User: A proline sits mid-helix, among arginines, at a site on the DUF3800 domain-containing protein from Thermobifida fusca. What does a minibinder need there?

Target: MDSSPAGGRVAYGDESYLEAVSGGYYVLASVTFDPSVAEEARQAMRELRGNRRTDKLHWNEMDRKQREAAAFTVASLEGFHVVAVGAPVPLKRQERARAACLTRLVDELYGYEVRTLVLESRGRTLDKKDERVVRPFQAQHNDDRFTLRHEPGGNEPLLWAADIVAGAVRAKQDGESRYCDILHDNLYDVTVFVR

Starting binder: MKFDLSDPKIRALVDSLVEVLKVYFGIGDYEVAYEIINARIDRFEEEHGVEIDDSDILTPVYDAYLEDLDEEEILRKLQ

Folding the sequences together gives this model.
């Protein structure tokens, strides 16, 4: 309810990447649930976490059955999930990849009537880099402004849903399309070229 | 050569990248801007035998670009 400021939709995002001499990539995923199911989605994320020792849910710690269940859970909730995929990404070029992916993601989300993107905080210094990347886009849309926010990962279960989508797309980059197939109707990926 | 913003060659590179942002971000061609920026950084590295961390170069480029935008906004308000 409180995630829908100023007449815009709210998206939640997370990244996943591979640094490699050949075949590296950068995934910046976002989830946008219909406001009518946003709290249901949060509760579903908490139920997937269950009584795990961590204060949040992580794709990397799931086995195959847990990943399938997580993907089905996300797919069952009304929403759309936009993902920017930078591939190939040369070694040592993760920062340029993130800048390009984030810029493209914000532009796409804006076109889908999203006005706020919430990312998991990576600490003040790295969060400021994200803010710098988005600021030029914000200047171009000064009359209907886009907002970038950062939250601790444990405080916002919808960031865990973004981690699930990022994980599914990462698996596809690695040759396993099973999880993206589950998400298919709600998943919209775009390719970002990073030189 | 080490990345140093006081180096005239590095300063010239930063200024060049800011101008790319002004031209292409101004008309919403973000992807073209990044293509040109990345190519110019790569060329500079090759020509000068230097390795530039993307975050070391992108931060001052964005900061300078955003400063120019704020100046343009002030001038617009005076009209």
């Amino acid at each position: 309810m409180d995630s829908s400021p100023a007449g815009g939709r709210v998206a939640y995002g997370d990244e996943s990447y591979l640094e490699a001499v050949s075949g590296g990539y950068y995934v910046l995923a976002s989830v946008t649930f219909d406001p009518s199911v946003a709290e249901e989605a949060r509760q579903a994320m908490r139920e997937l976490r269950g009584n795990r020792r961590t204060d949040k849910l992580h794709w990397n710690e799931m086995d195959r059955k847990q990943r399938e269940a997580a993907a089905f859970t996300v797919a069952s909730l009304e929403g759309f999930h936009v993902v920017a995929v930078g591939a190939p990404v040369p070694l040592k070029r993760q920062e340029r990849a993130r800048a390009a992916c984030l810029t493209r993601l914000v532009d796409e989300l804006y076109g889908y009537e999203v006005r706020t993107l919430v990312l998991e905080s990576r600490g003040r210094t790295l969060d400021k880099k994200d803010e710098r990347v988005v600021r030029p886009f914000q200047a171009q849309h000064n009359d209907d402004r886009f907002t970038l926010r950062h939250e601790p990962g444990g405080n916002e279960p919808l960031l865990w849903a973004a981690d699930i989508v990022a994980g599914a797309v990462r698996a596809k980059q690695d040759g396993e399309s099973r999880y993206c197939d589950i998400l298919h109707d709600n998943l919209y990926d775009v390719t970002v070229f990073v030189r | 050569m080490k990345f140093d913003l006081s180096d005239p060659k590095i300063r010239a590179l930063v200024d060049s990248l800011v101008e790319v942002l002004k031209v292409y971000f101004g008309i919403g061609d973000y992807e073209v801007a990044y293509e040109i920026i990345n190519a110019r950084i790569d060329r500079f590295e090759e020509e000068h035998g230097v390795e530039i961390d993307d975050s070391d170069i992108l931060t001052p480029v964005y900061d300078a670009y955003l400063e120019d935008l704020d100046e343009e906004e002030i001038l617009r308000k005076l009209q």

Expert: All structures and outcomes here are computed predictions, with nothing measured in a lab. Initially, binder carboxylates pair with the target's Lys92, Arg93, Arg96, Arg132 and Arg135, while aromatic rings cover its Thr103 and that proline, Pro136.

User: What happens with the binder replacements Glu51 to Asp and Asp63 to Glu?

Expert: Glu51, in a loop, pairs with target Lys92, and Asp63, in helix 3, with Arg132. The variant ranks far lower and cannot be placed reliably. Both charges survive, so reach may matter at either position.

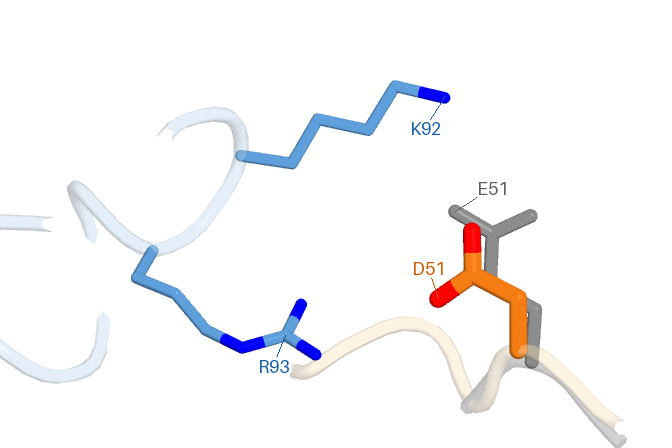
Glu51 to Asp near target Lys92 and Arg93, with the old side chain gray, the new orange and the target blue. The close-ups each come from a single predicted structure, whose polar contacts are dashed; the text counts only contacts that most of the models share.

User: And Phe25 to Glu with Asn38 to Asp?

Expert: Phe25, in helix 1, rests on target Pro136, and Asn38, in helix 2, on Arg96. Predicted binding is weaker. The new acids pair with target Arg132 and Arg96, but the binder shifts and its Tyr30 leaves Thr103 and Phe137. The salt bridges apparently cannot repay the lost packing.

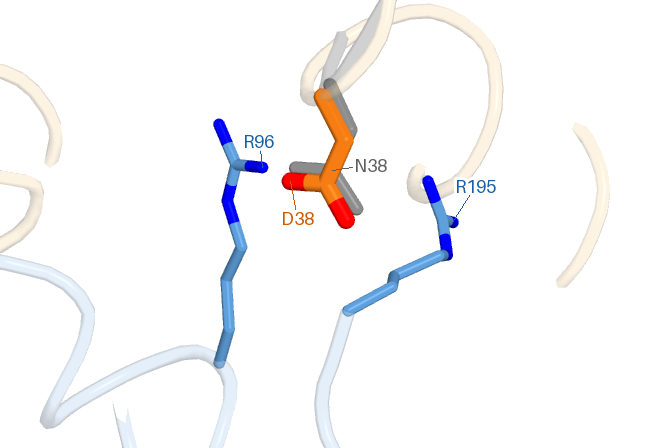
Asn38 to Asp near target Arg96 and Arg195, with the designs overlaid.

User: What about Glu31 to Leu with Pro60 to Ala?

Expert: Glu31, in helix 2, grazes target Arg104, Thr191 and Phe193; Pro60, in helix 3, has no lasting contact. This variant ranks far higher and becomes the current lead. Leu31 lies against Arg104, while Ala60 stays off the target. Leucine may suit the arginine's hydrocarbon stem, and removing proline may steady the helix, but their contributions cannot be separated.

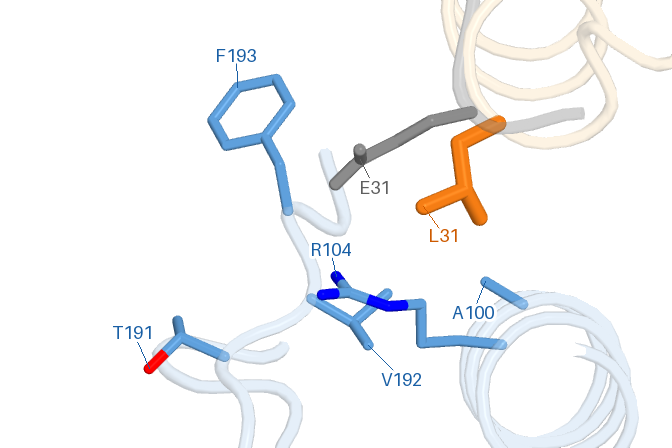
Glu31 to Leu near target Ala100, Arg104 and Phe193.

User: Building on that, Glu45 to Lys?

Expert: Glu45, in helix 2, forms a salt bridge with target Arg93. The replacement is predicted to be very damaging, leaving no dependable binding arrangement. Lysine probably turns attraction into repulsion.

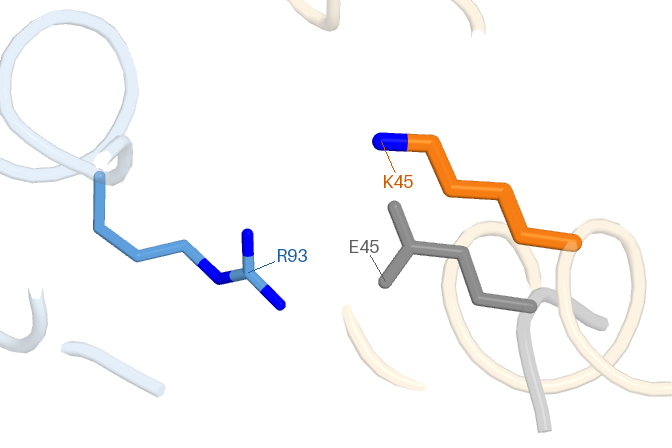
Glu45 to Lys beside target Arg93.

User: Glu45 to Thr, together with Glu73 to Asp?

Expert: Glu45 pairs with target Arg93, and Glu73, in helix 3, with Arg135. By the model, this variant is much less likely to bind. Neither new residue holds a contact, plausibly because threonine lacks the charge and aspartate the reach.

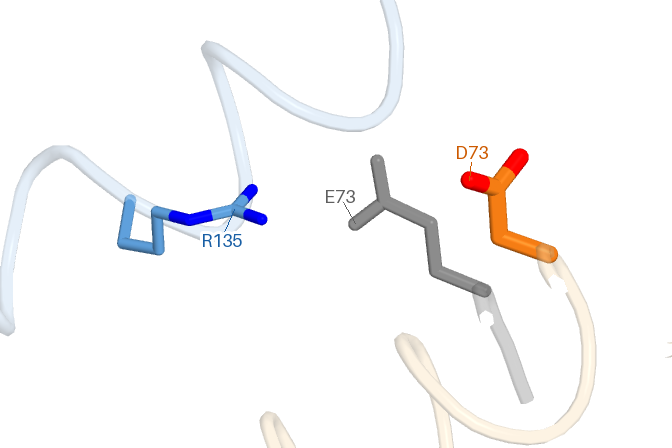
Glu73 to Asp beside target Arg135.

User: How does Tyr30 to Leu fare?

Expert: Tyr30, in helix 2, spans target Thr103 and Phe137. The variant ranks far below the current lead. Leucine keeps only Thr103, suggesting that the longer aromatic side chain is needed to reach both.

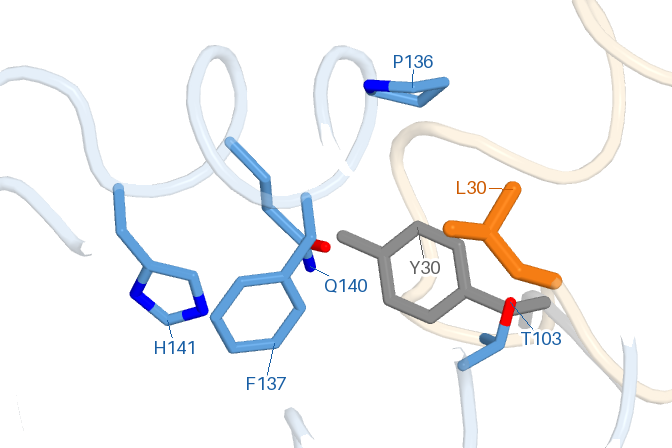
Tyr30 to Leu near target Thr103, Pro136 and Phe137.

User: And Asp54 to Pro?

Expert: Asp54, early in helix 3, pairs with both target Arg93 and Arg96. Predicted binding is much weaker, and the binder's placement becomes uncertain. Losing a carboxylate shared by two arginines is a likely cause.

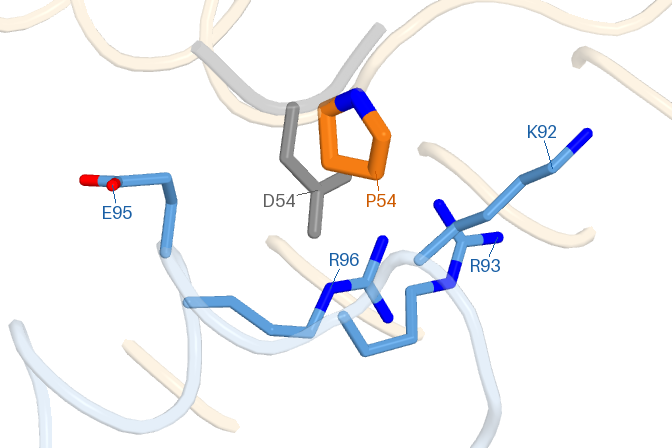
Asp54 to Pro near target Arg93 and Arg96, with the designs overlaid.

User: What does Phe25 to Glu do alone?

Expert: Phe25 covers target Pro136 in the current lead. The variant ranks far lower. Glu25 makes a backbone hydrogen bond to target Gln140, but binder Tyr30 again leaves Thr103 and Phe137. The phenyl ring seems to suit proline's nonpolar face and help seat Tyr30.

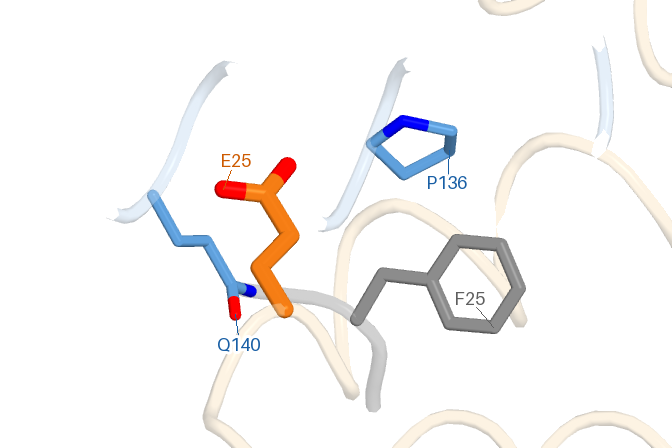
Phe25 to Glu beside target Pro136 and Gln140.

User: Tyr62 to Phe with Leu66 to Phe?

Expert: Both sit in helix 3 against target Arg132 and Pro136; Tyr62 also meets Val133, and Leu66 meets Arg135. The pair is predicted to be damaging. Phe66 keeps leucine's partners, but Phe62 retains only Arg132, and binder Tyr65 leaves Pro136. Either the missing hydroxyl or the added bulk could disturb the fit.

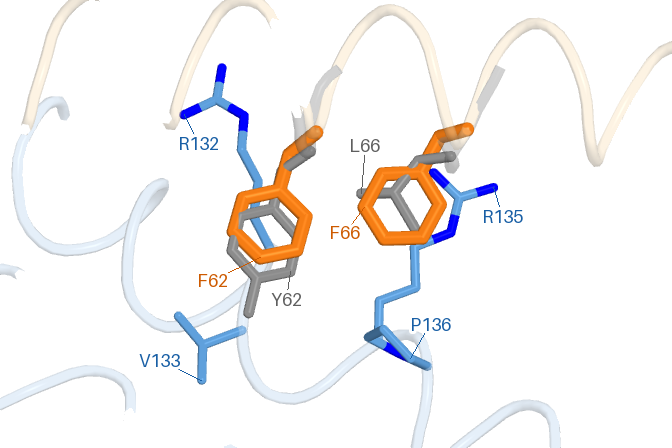
Tyr62 to Phe and Leu66 to Phe near target Arg132, Val133, Arg135 and Pro136.

User: What about Leu69 to Glu?

Expert: Leu69, in helix 3, touches target Ala139. Modelled binding is far weaker. Glu69 finds no stable partner, probably because alanine's methyl group offers nothing to a charge.

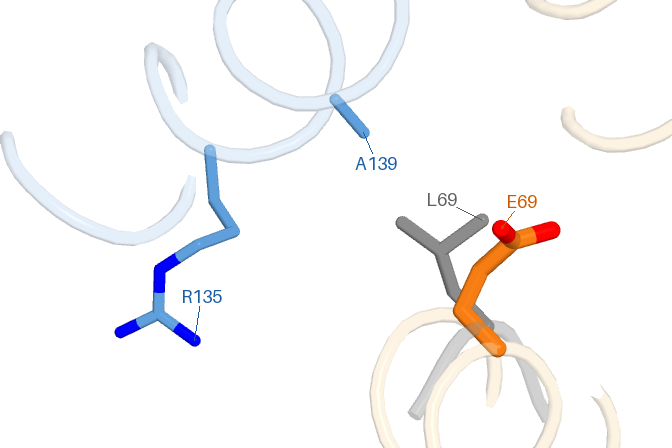
Leu69 to Glu near target Arg135 and Ala139.

User: And Tyr34 to Glu?

Expert: Tyr34, in helix 2, covers target Ala99, Ala100 and Thr103, hydrogen bonding to the threonine. The variant ranks higher and becomes the current lead. Glu34 keeps that bond and adds one to the Ala100 backbone, while binder Tyr30 gains Pro136 and Gln140. A slimmer hydrogen bond acceptor may let the helix settle closer.

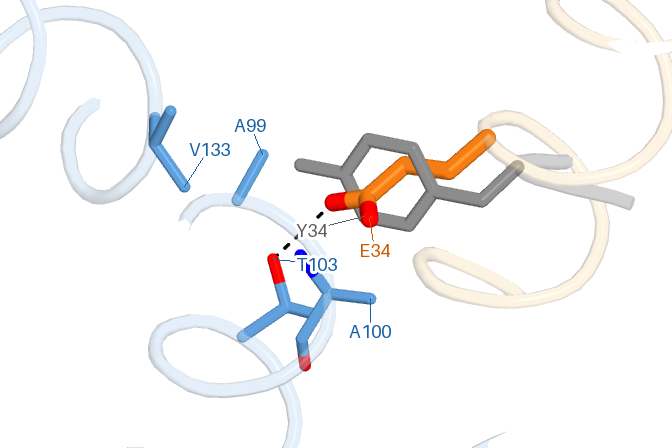
Tyr34 to Glu near target Ala99, Ala100 and Thr103.

User: Leu31 to Met with Asp42 to Glu?

Expert: Leu31 now touches target Ala100, Thr103 and Arg104; Asp42, in helix 2, pairs with Arg93 and Arg96. The model finds this variant far less likely to bind. Met31 keeps only Arg104, and Glu42 switches to target Arg195. Either looser packing or the redirected charge could be responsible.

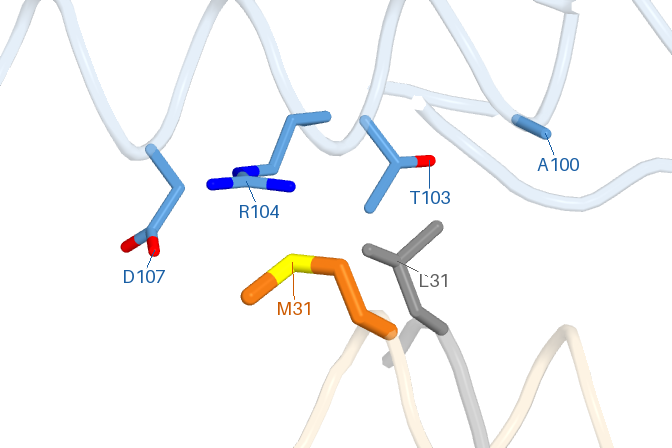
Leu31 to Met near target Ala100, Thr103 and Arg104.

User: How about Asp54 to Ser with Asp70 to Tyr?

Expert: Asp54 bridges target Arg93 and Arg96, while Asp70, further along helix 3, pairs with Arg135. The variant ranks far lower, with no trustworthy placement. Removing acids from two separate arginine patches probably explains it, though their shares are unknown.

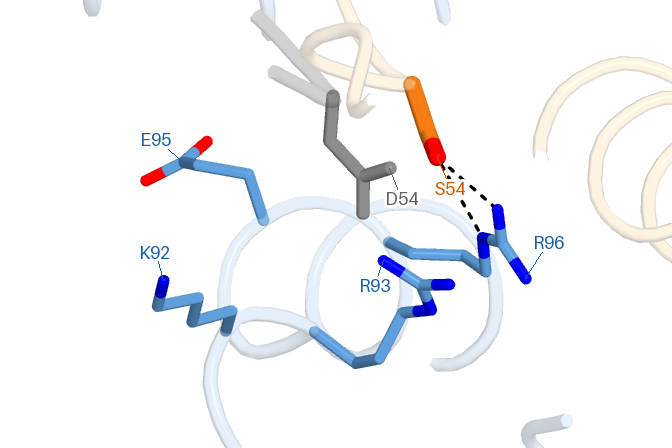
Asp54 to Ser near target Arg93 and Arg96.

User: And Tyr65 to Trp?

Expert: Tyr65, in helix 3, leans on target Pro136. Predicted binding weakens greatly. Trp65 lies against target Lys128 and Arg132 instead, and the binder moves, pulling its Phe25 off Pro136. The larger ring may not fit the original space.

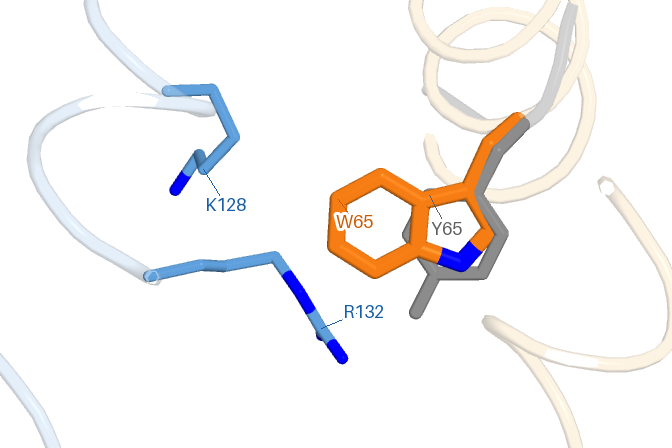
Tyr65 to Trp near target Lys128 and Arg132, with the designs overlaid.

User: What does Asp54 to Glu do?

Expert: Asp54 holds target Arg93 and Arg96. The replacement is predicted to be highly damaging. Glu54 keeps only Arg96, and binder Glu45 and Glu51 lose their salt bridges. Charge alone appears insufficient: aspartate's shorter reach may keep this whole network aligned.

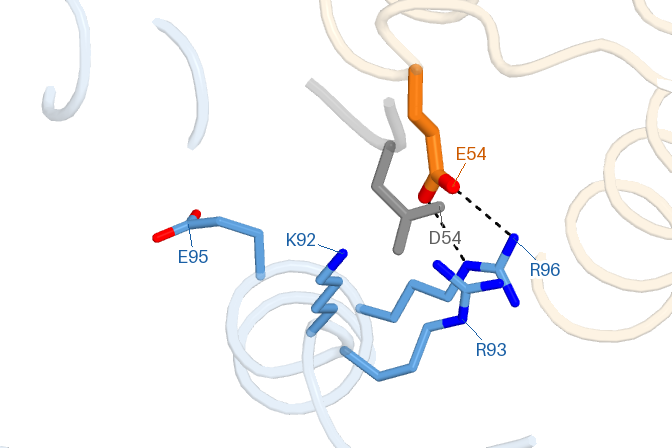
Asp54 to Glu near target Lys92, Arg93 and Arg96.

User: And Asp53 to Pro?

Expert: Asp53 sits in the loop before helix 3, without a persistent target contact. The replacement is predicted to be advantageous and joins the current lead. Pro53 has no steady partner either, though binder Glu35 now meets target Arg195 and Asp54 nestles against Arg96. Contacts give no direct explanation; proline may stiffen the entry to the helix.

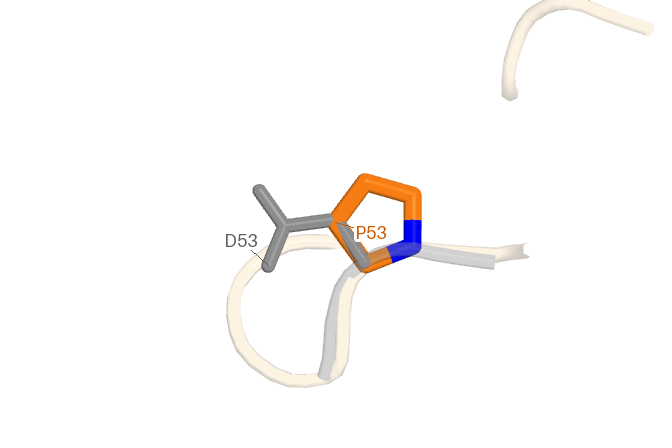
Asp53 to Pro, with no target residue near enough to draw.

User: Asn38 to Trp with Glu73 to Thr?

Expert: Asn38 lies against target Arg96 and Arg195, while Glu73 now only brushes Arg135. This variant ranks far lower. Trp38 keeps just Arg96, Thr73 has no regular partner, and the binder shifts, displacing its Phe25 and Tyr30. Crowding by tryptophan is plausible but not isolated.

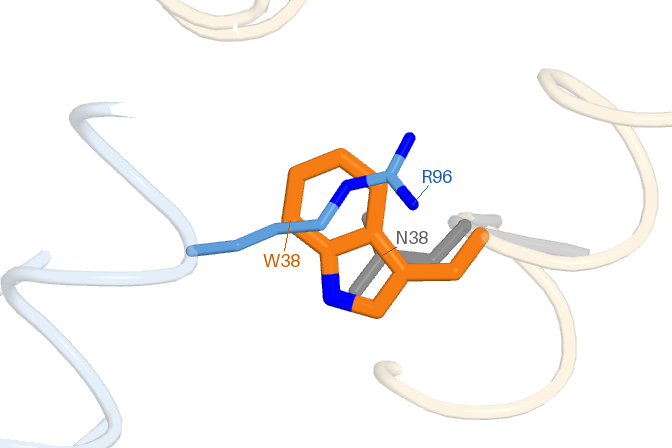
Asn38 to Trp beside target Arg96, with the designs overlaid.

User: What about Leu66 to Ala?

Expert: Leu66 rests along target Arg132 and Arg135. Binding is expected to be much weaker. Ala66 merely skims target Lys128, and the binder slides, its Phe25 and Tyr30 losing their usual packing. Alanine is probably too small to brace against the arginine stems.

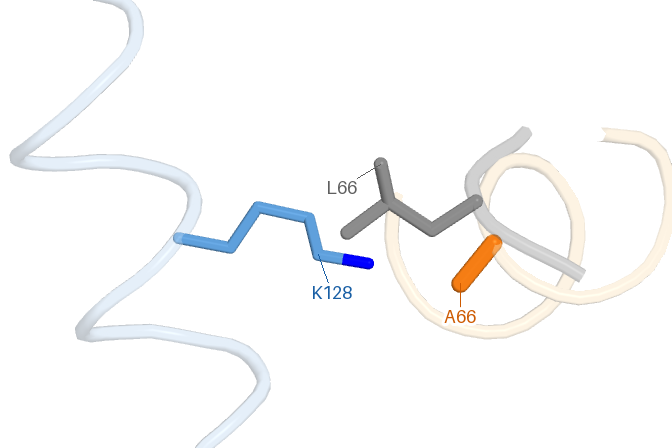
Leu66 to Ala near target Lys128, with the designs overlaid.

User: Which design is best overall?

Expert: The one carrying Glu31 to Leu, Pro60 to Ala, Tyr34 to Glu and Asp53 to Pro. It ranks far above the start, with a confidently predicted interface.

Final binder: MKFDLSDPKIRALVDSLVEVLKVYFGIGDYLVAEEIINARIDRFEEEHGVEIPDSDILTAVYDAYLEDLDEEEILRKLQ

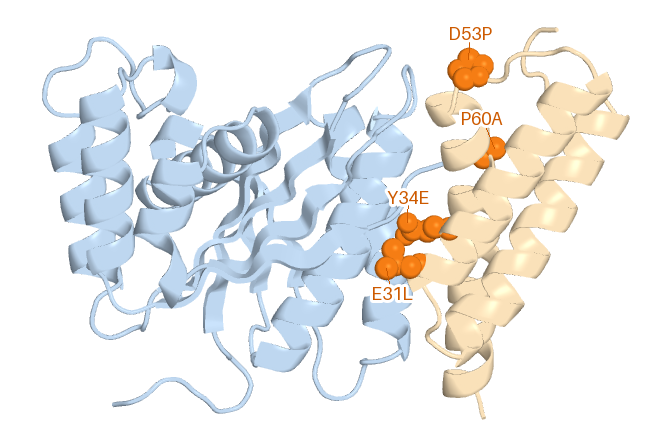
The final complex, with the target pale blue, the binder pale orange and the replaced side chains as orange spheres.

User: So what does this target want?

Expert: The predictions favor precisely placed acids facing target Lys92, Arg93 and Arg96. The clearest cases are binder Asp54 and Glu45; support for Asp42 and Glu51 comes from paired replacements.

Around target Pro136, they favor the binder rings Phe25, Tyr30 and Tyr65, probably Tyr62 too, and the nonpolar Leu66 and Leu69. Near target Thr103, they prefer hydrogen-bonding Glu34. Proline suits binder loop position 53, while Leu31 and helical Ala60 are favored as a pair.

They argue against removing or reversing those acids, putting charge at binder positions 25 or 69, shrinking 30 or 66, and enlarging 65. Even one extra methylene at position 54 sharply weakens predicted binding.